Researcher: How does an antibody grip an exposed strand where backbone groups and greasy side chains lie among charged ones? That is the problem posed by this DUF5659 domain-containing protein from an Ignavibacteriota bacterium.

The target sequence: MIQQKQFYENKDFYLSAFLMASGLDLVEHRRQGPISVFRFIKNNELINLVDQYYTDSGWVKPMRYSTYIRTLKSILHNALSESKSENYYVKQNQKGNLSRG

The starting antibody Fv: VH: EVQLQESGPSLVKPSQTLSLTCSVTGDSITNIAWSWIRKFPGNKLEYMGYISLTGRTRYHPSLKSRISITRDTSKNQYYLQLNSVTTEDTATYYCARFNLDYWGQGTSVTVSS VL: DIVLTQSPATLSVTPGDSVSLSCRASQSVSDNLHWYQQKSHESPRLLIKYADELESGIPSRFSGSGSGTDFTLSINSVETEDFGMYFCQQNDQFPYTFGGGTKLEIK

Modelled complex:
Amino acid sequence: MIQQKQFYENKDFYLSAFLMASGLDLVEHRRQGPISVFRFIKNNELINLVDQYYTDSGWVKPMRYSTYIRTLKSILHNALSESKSENYYVKQNQKGNLSRG
Amino acid sequence: EVQLQESGPSLVKPSQTLSLTCSVTGDSITNIAWSWIRKFPGNKLEYMGYISLTGRTRYHPSLKSRISITRDTSKNQYYLQLNSVTTEDTATYYCARFNLDYWGQGTSVTVSS
Amino acid sequence: DIVLTQSPATLSVTPGDSVSLSCRASQSVSDNLHWYQQKSHESPRLLIKYADELESGIPSRFSGSGSGTDFTLSINSVETEDFGMYFCQQNDQFPYTFGGGTKLEIK
């Protein structure tokens, strides 16, 4: 039996908002090109909530879900702003760095 | 390259509050969670807690009544506050990225009269 | 809390010896067990993550094995720079905990 890693990774924005609204901590967010990857601490509670989400049996208070959707959008906007700035700098570095690599 | 640096007083009197700063470069404190760890005399390491991307915190149960981890995202810094210290809080304090793959150099704190 | 018990407490060896350090968890931590080296006046350095994955930049003479409750760090042909403290650490369940350490010292 393969032992599970400490983290649960996913790219599902609305699942991630559901997990946060259910009280779980988002511990890492990274962009991989145009896609965001969200990391949570993996435990039995998370596994059950993920199953509930995808079997459409999960429950969340409406205002709480809306709050975390907005929180995640803010995180994504900050990462997107960094990505645009980074893309500019990477583009300039890429012109100088491409031939060395 | 990710670098962390602790700063703060090296001597604190009993019953006072220990306050430390971790300055982070090479990564954003809004991308991943960040930790505080301490090492007591005698080589005992204790994971004190972390602060998540959204500012939510989780603390070692034995410290929950005295510990506060906060952050200032505009400075890319996060902080440890430990209230009502005793000589048993004498330790080297480290900040570290959540994966514990990058650590600060550590700062020695002595609690003494 | 998950207790990590490391043995032996001290291991005295000659450079060139091969050694194994033990870490036992009080309950299963799956493969969420990591190994650190700490030399005098330095911060801990990650050696092995997830029981058996060698961290980038760590010499191949270091290796890890085990899962569940019994873990081993092996050093094939100890070098003089390897002397110091070794800690195991689990992040399977909060609070995350460290073992008491094994001191590797020159005989």

Modeller: The structures, and every verdict on whether binding rises, falls or holds, are computed rather than measured. Antibody residues are marked heavy or light and numbered sequentially along each chain. Each step is made from, and compared with, the best design so far: the reference.

Researcher: What does heavy Ser52Ala + Thr54Ser do?

Modeller: It is computed to be favorable and becomes the reference. Heavy Ala52 packs against target Asp25, which serine only grazes, while heavy position 54 stays in light contact. Between them, heavy Leu53 gains a backbone hydrogen bond with target Leu26 and packing against Ile75. Smaller neighbours may let it settle in, although salt bridges to target Arg30 and Lys5 are lost.

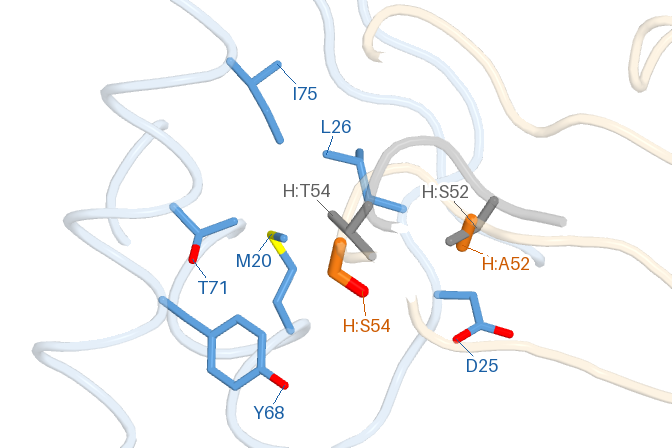
Heavy Ser52Ala + Thr54Ser, with old side chains in gray, new ones in orange, and target residues including Asp25, Leu26 and Ile75 in blue. Here and below, any dashes link polar atoms that lie close in one sampled model; a bond that most other predictions lack is treated as absent in the text.

Researcher: And light Asp31Arg + Asn91Gln?

Modeller: The predicted effect is neutral, so the reference stays. Light position 31 trades packing against target Gln3 for a brush with Gln4. Light Gln91 still rests on target Gln6 but loses the backbone hydrogen bond. A salt bridge from light Glu53 to target Lys5 may compensate.

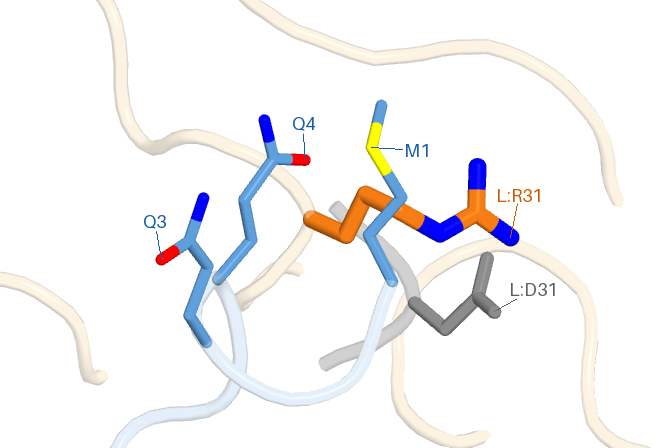
Light Asp31Arg with target Met1, Gln3 and Gln4.

Researcher: What about heavy Arg58Gly + Asn99Ser?

Modeller: That is computed to be unfavorable and is dropped. Heavy Arg58 skims target Asp25 and Ile41, heavy Asn99 skims target Glu28 and Arg39, and neither replacement holds a contact. Such faint losses do not readily explain the result.

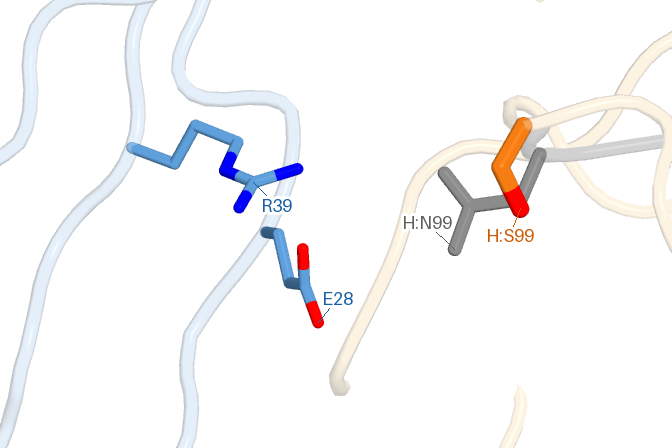
Heavy Asn99Ser with target Glu28 and Arg39.

Researcher: How does heavy Leu53Asn + light Tyr96His fare?

Modeller: The predicted effect is negative. Heavy Leu53 lies across target residues Leu26 to His29 and Ile75, whereas asparagine makes only glancing contacts, in a changed pose. Light His96 gains a hydrogen bond to target Gln6, which apparently cannot repay the lost hydrophobic packing.

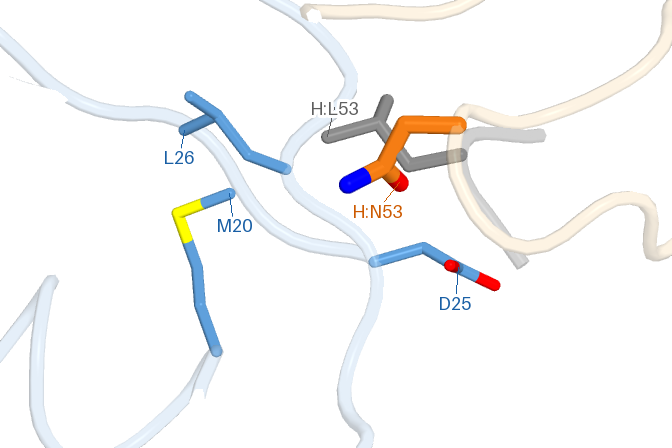
Heavy Leu53Asn with target Met20, Asp25 and Leu26, the old binder overlaid on the new pose.

Researcher: And heavy Arg56Leu + light Asp92Ala?

Modeller: It is computed to be strongly unfavorable. Heavy Arg56 rests against target Gly23 and forms a salt bridge with Asp25; the shorter, uncharged leucine does neither. Light position 92 grazes target Gln6 either way, so losing the arginine is the likelier cause, even though heavy Arg58 takes over the bridge.

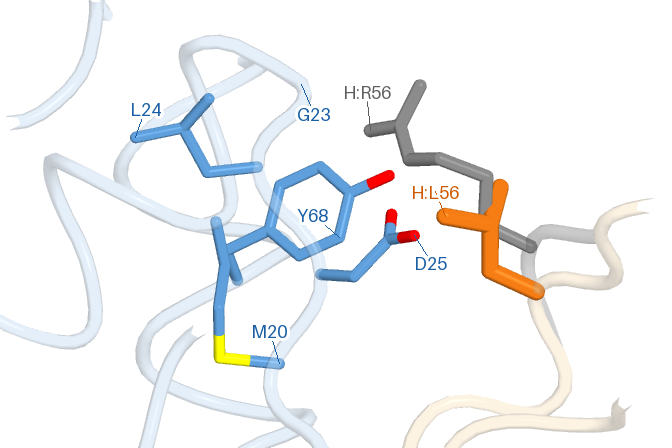
Heavy Arg56Leu with target Gly23, Asp25 and Tyr68.

Researcher: What comes of heavy Leu53Thr + light Asp92Asn?

Modeller: A strongly negative predicted effect. Heavy Thr53 keeps the backbone pairing with target Leu26 and adds a hydrogen bond there, but no longer packs against Glu28, His29 or Ile75. Light position 92 remains peripheral. This suggests that leucine's nonpolar reach is worth more than an extra polar bond.

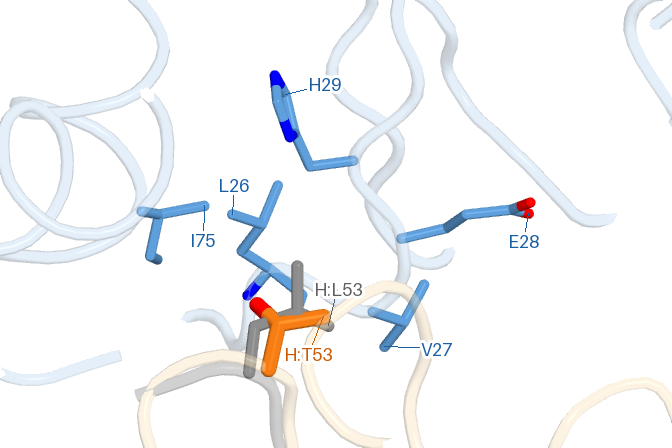
Heavy Leu53Thr with target Leu26 to His29 and Ile75, the old binder overlaid on the new pose.

Researcher: What about heavy Leu53Ala + heavy Arg56Pro + light Asn91Arg?

Modeller: This step is computed to be strongly unfavorable. No reliable pose emerges, so the new contacts are unknown. The swaps remove the leucine covering the target strand, the arginine paired with target Asp25 and the asparagine beside target Gln6. Any of these could matter.

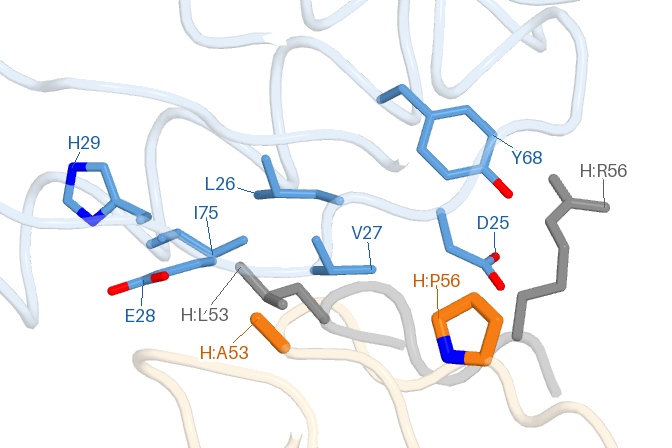
Heavy Leu53Ala + Arg56Pro with target Asp25 to His29, Tyr68 and Ile75.

Researcher: And heavy Ala33Pro + light Asn91Arg + light Tyr96Arg?

Modeller: The predicted effect is strongly negative, and the antibody cannot be placed with confidence. Heavy Ala33 pairs its backbone with target Val27, which proline, lacking an amide hydrogen, may disrupt. The arginines might also crowd target Gln6 and repel each other.

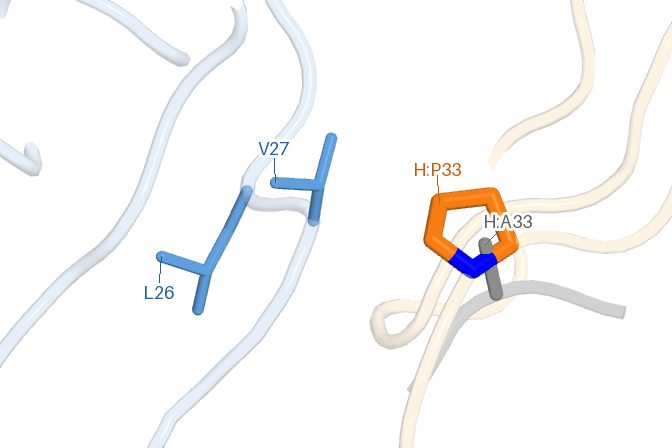
Heavy Ala33Pro with target Leu26 and Val27.

Researcher: What does heavy Arg58His + light Tyr50Asp do?

Modeller: It is computed to be neutral and is not kept. Heavy His58 packs against and hydrogen-bonds to target Asp25, which the arginine only brushes. Possibly offsetting that, light Asp50 loses tyrosine's faint contacts with target Phe7 and Arg39, and heavy Arg56 sits near the like-charged target Arg64.

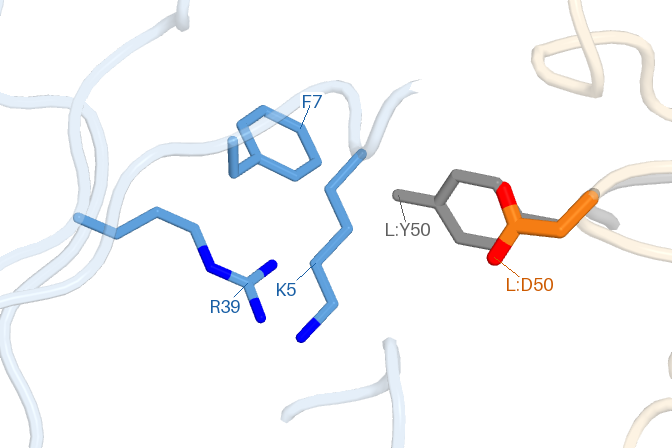
Light Tyr50Asp with target Lys5, Phe7 and Arg39.

Researcher: How about heavy Asn31Ser + heavy Arg58Lys + light Asn91Ser?

Modeller: The predicted effect is positive, and all three enter the reference. Light Ser91 keeps the backbone bond to target Gln6 and replaces packing with another hydrogen bond, so a small hydroxyl may suit that amide. Heavy Ser31 keeps the backbone pairing with target His29 but loses a bond to Glu82, and heavy Lys58 just grazes target Asp25. No swap can be credited alone.

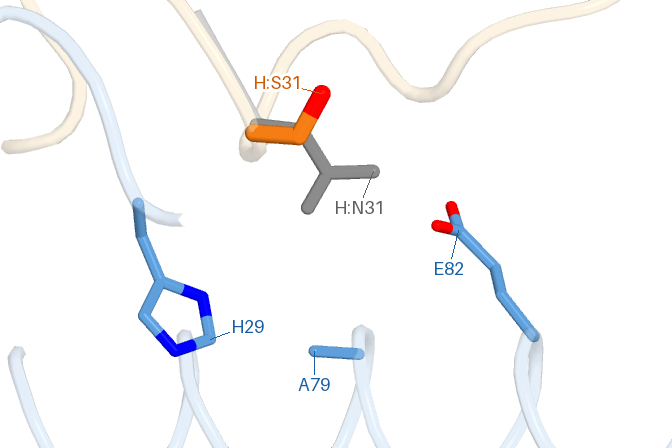
Heavy Asn31Ser with target His29, Ala79 and Glu82.

Researcher: And heavy Arg56Ala + Lys58Tyr?

Modeller: That pair is computed to be strongly unfavorable. Alanine gives up the salt bridge to target Asp25, along with the packing and hydrogen bond at Gly23. Heavy Tyr50 and Ala52 lose packing too. Heavy Tyr58 hydrogen-bonds to target Asp25, but a neutral partner seems a poor substitute for arginine.

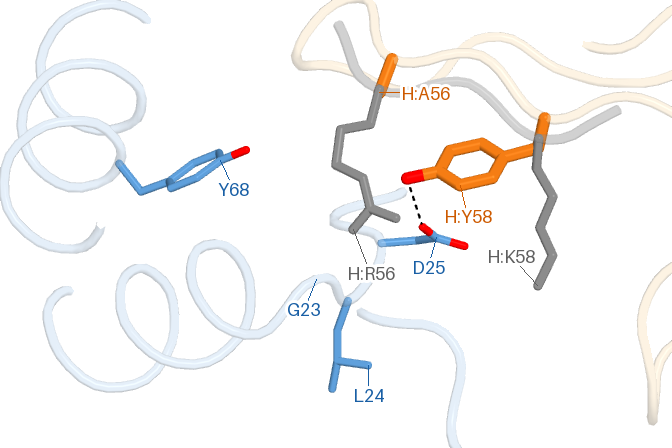
Heavy Arg56Ala + Lys58Tyr with target Gly23, Leu24, Asp25 and Tyr68.

Researcher: What happens with heavy Leu53Phe + light Tyr50Asn?

Modeller: The predicted effect is strongly negative, with no trustworthy pose. Phenylalanine is hydrophobic, but its rigid ring may not fit leucine's place between the target strand and Ile75. The light tyrosine that rests on target Gln4 also goes, so the cause is uncertain.

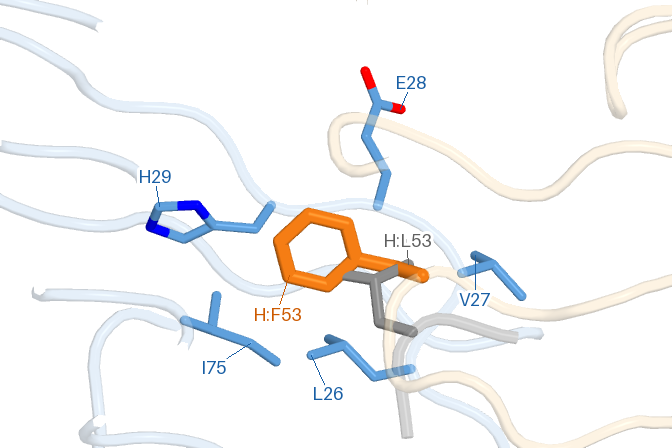
Heavy Leu53Phe with target Leu26 to His29 and Ile75.

Researcher: And heavy Leu53Asp + Ser54Tyr?

Modeller: It is computed to be strongly unfavorable, again without a dependable pose. Aspartate would put a charge against nonpolar target Leu26 and Ile75. Tyrosine may be too bulky where serine skims target Met20, Tyr68 and Thr71.

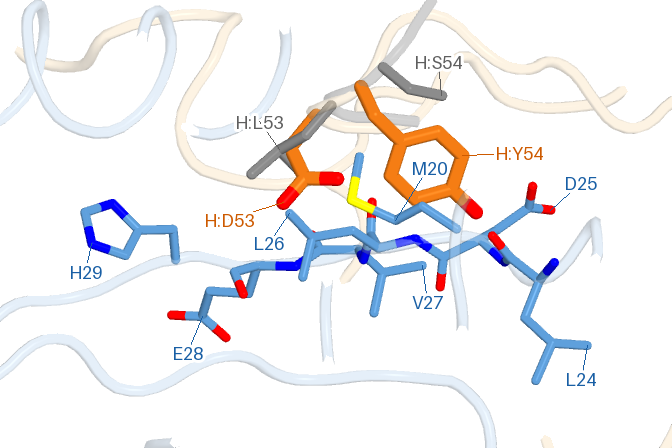
Heavy Leu53Asp + Ser54Tyr with target Met20 and Leu24 to His29, the variant overlaid on the earlier pose.

Researcher: What about heavy Ser28Tyr + light Tyr50Leu?

Modeller: The predicted effect is neutral, leaving the reference in place. Heavy position 28 exchanges a hydrogen bond to target Glu82 for packing, while heavy Thr30 supplies a bond instead. Light Leu50 loses the packing against target Gln4, but light Asp31 gains some against target Lys5. The trades appear to cancel.

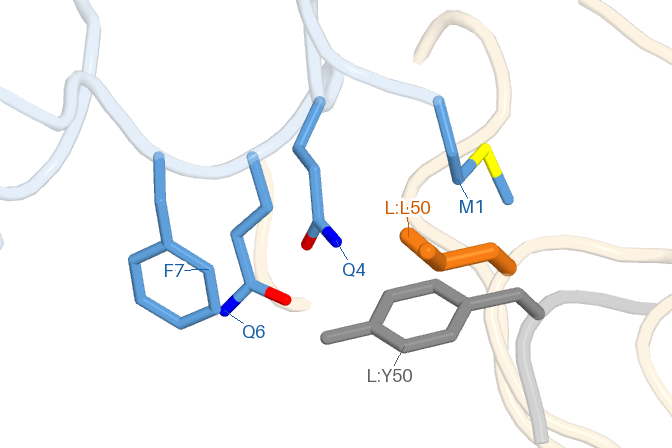
Light Tyr50Leu with target Gln4, Gln6 and Phe7.

Researcher: How does heavy Thr57Ala + light Asp31Glu fare?

Modeller: It is computed to be favorable and becomes the reference. Light Asp31 only brushes target Gln4, whereas glutamate, one carbon longer, packs against target Lys5 and forms a salt bridge. That reach plausibly helps. Heavy position 57 has no lasting contact either way, though an indirect effect is possible.

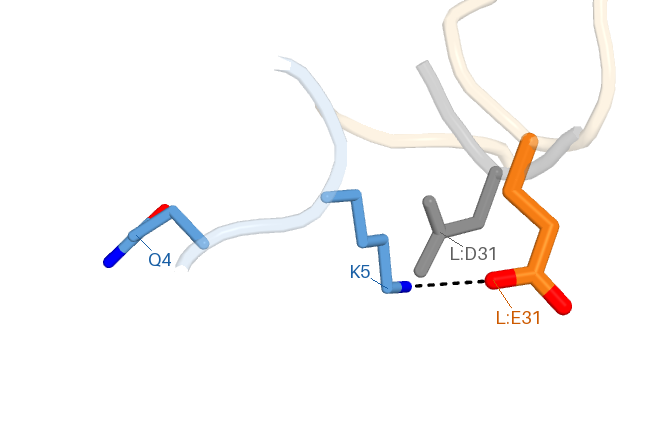
Light Asp31Glu with target Gln4 and Lys5.

Researcher: Which design is best overall?

Modeller: This reference, carrying heavy Asn31Ser + Ser52Ala + Thr54Ser + Thr57Ala + Arg58Lys and light Asp31Glu + Asn91Ser. Against the start it is computed to be strongly favorable, and its interface is confidently predicted.

Its sequence: VH: EVQLQESGPSLVKPSQTLSLTCSVTGDSITSIAWSWIRKFPGNKLEYMGYIALSGRAKYHPSLKSRISITRDTSKNQYYLQLNSVTTEDTATYYCARFNLDYWGQGTSVTVSS VL: DIVLTQSPATLSVTPGDSVSLSCRASQSVSENLHWYQQKSHESPRLLIKYADELESGIPSRFSGSGSGTDFTLSINSVETEDFGMYFCQQSDQFPYTFGGGTKLEIK

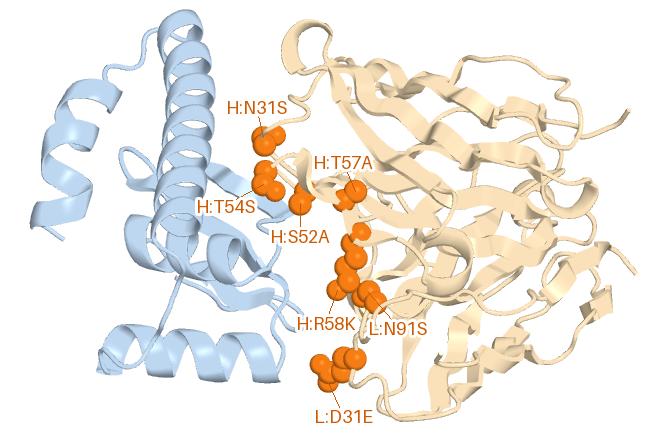
The final complex, target in pale blue and antibody in pale orange, with side chains that differ from the start as orange spheres.

Researcher: So what does this target want from a binder?

Modeller: The predictions favor backbone pairing from heavy positions 31, 33 and 53 to target His29, Val27 and Leu26, with heavy Phe98 covering target Phe7, Val27 and Ile41. They favor leucine at heavy 53, flanked by small residues, and arginine at heavy 56 to meet target Asp25 and the nearby backbone. On the light chain, they favor serine at 91 for target Gln6 and glutamate at 31 for target Lys5.

Heavy 28 and light 50 look more tolerant. The predictions argue against polar, shorter or aromatic replacements for heavy Leu53, removing heavy Arg56, proline at heavy 33, and arginines at light 91 and 96. Since every step combines swaps, each of these single-position preferences remains an inference.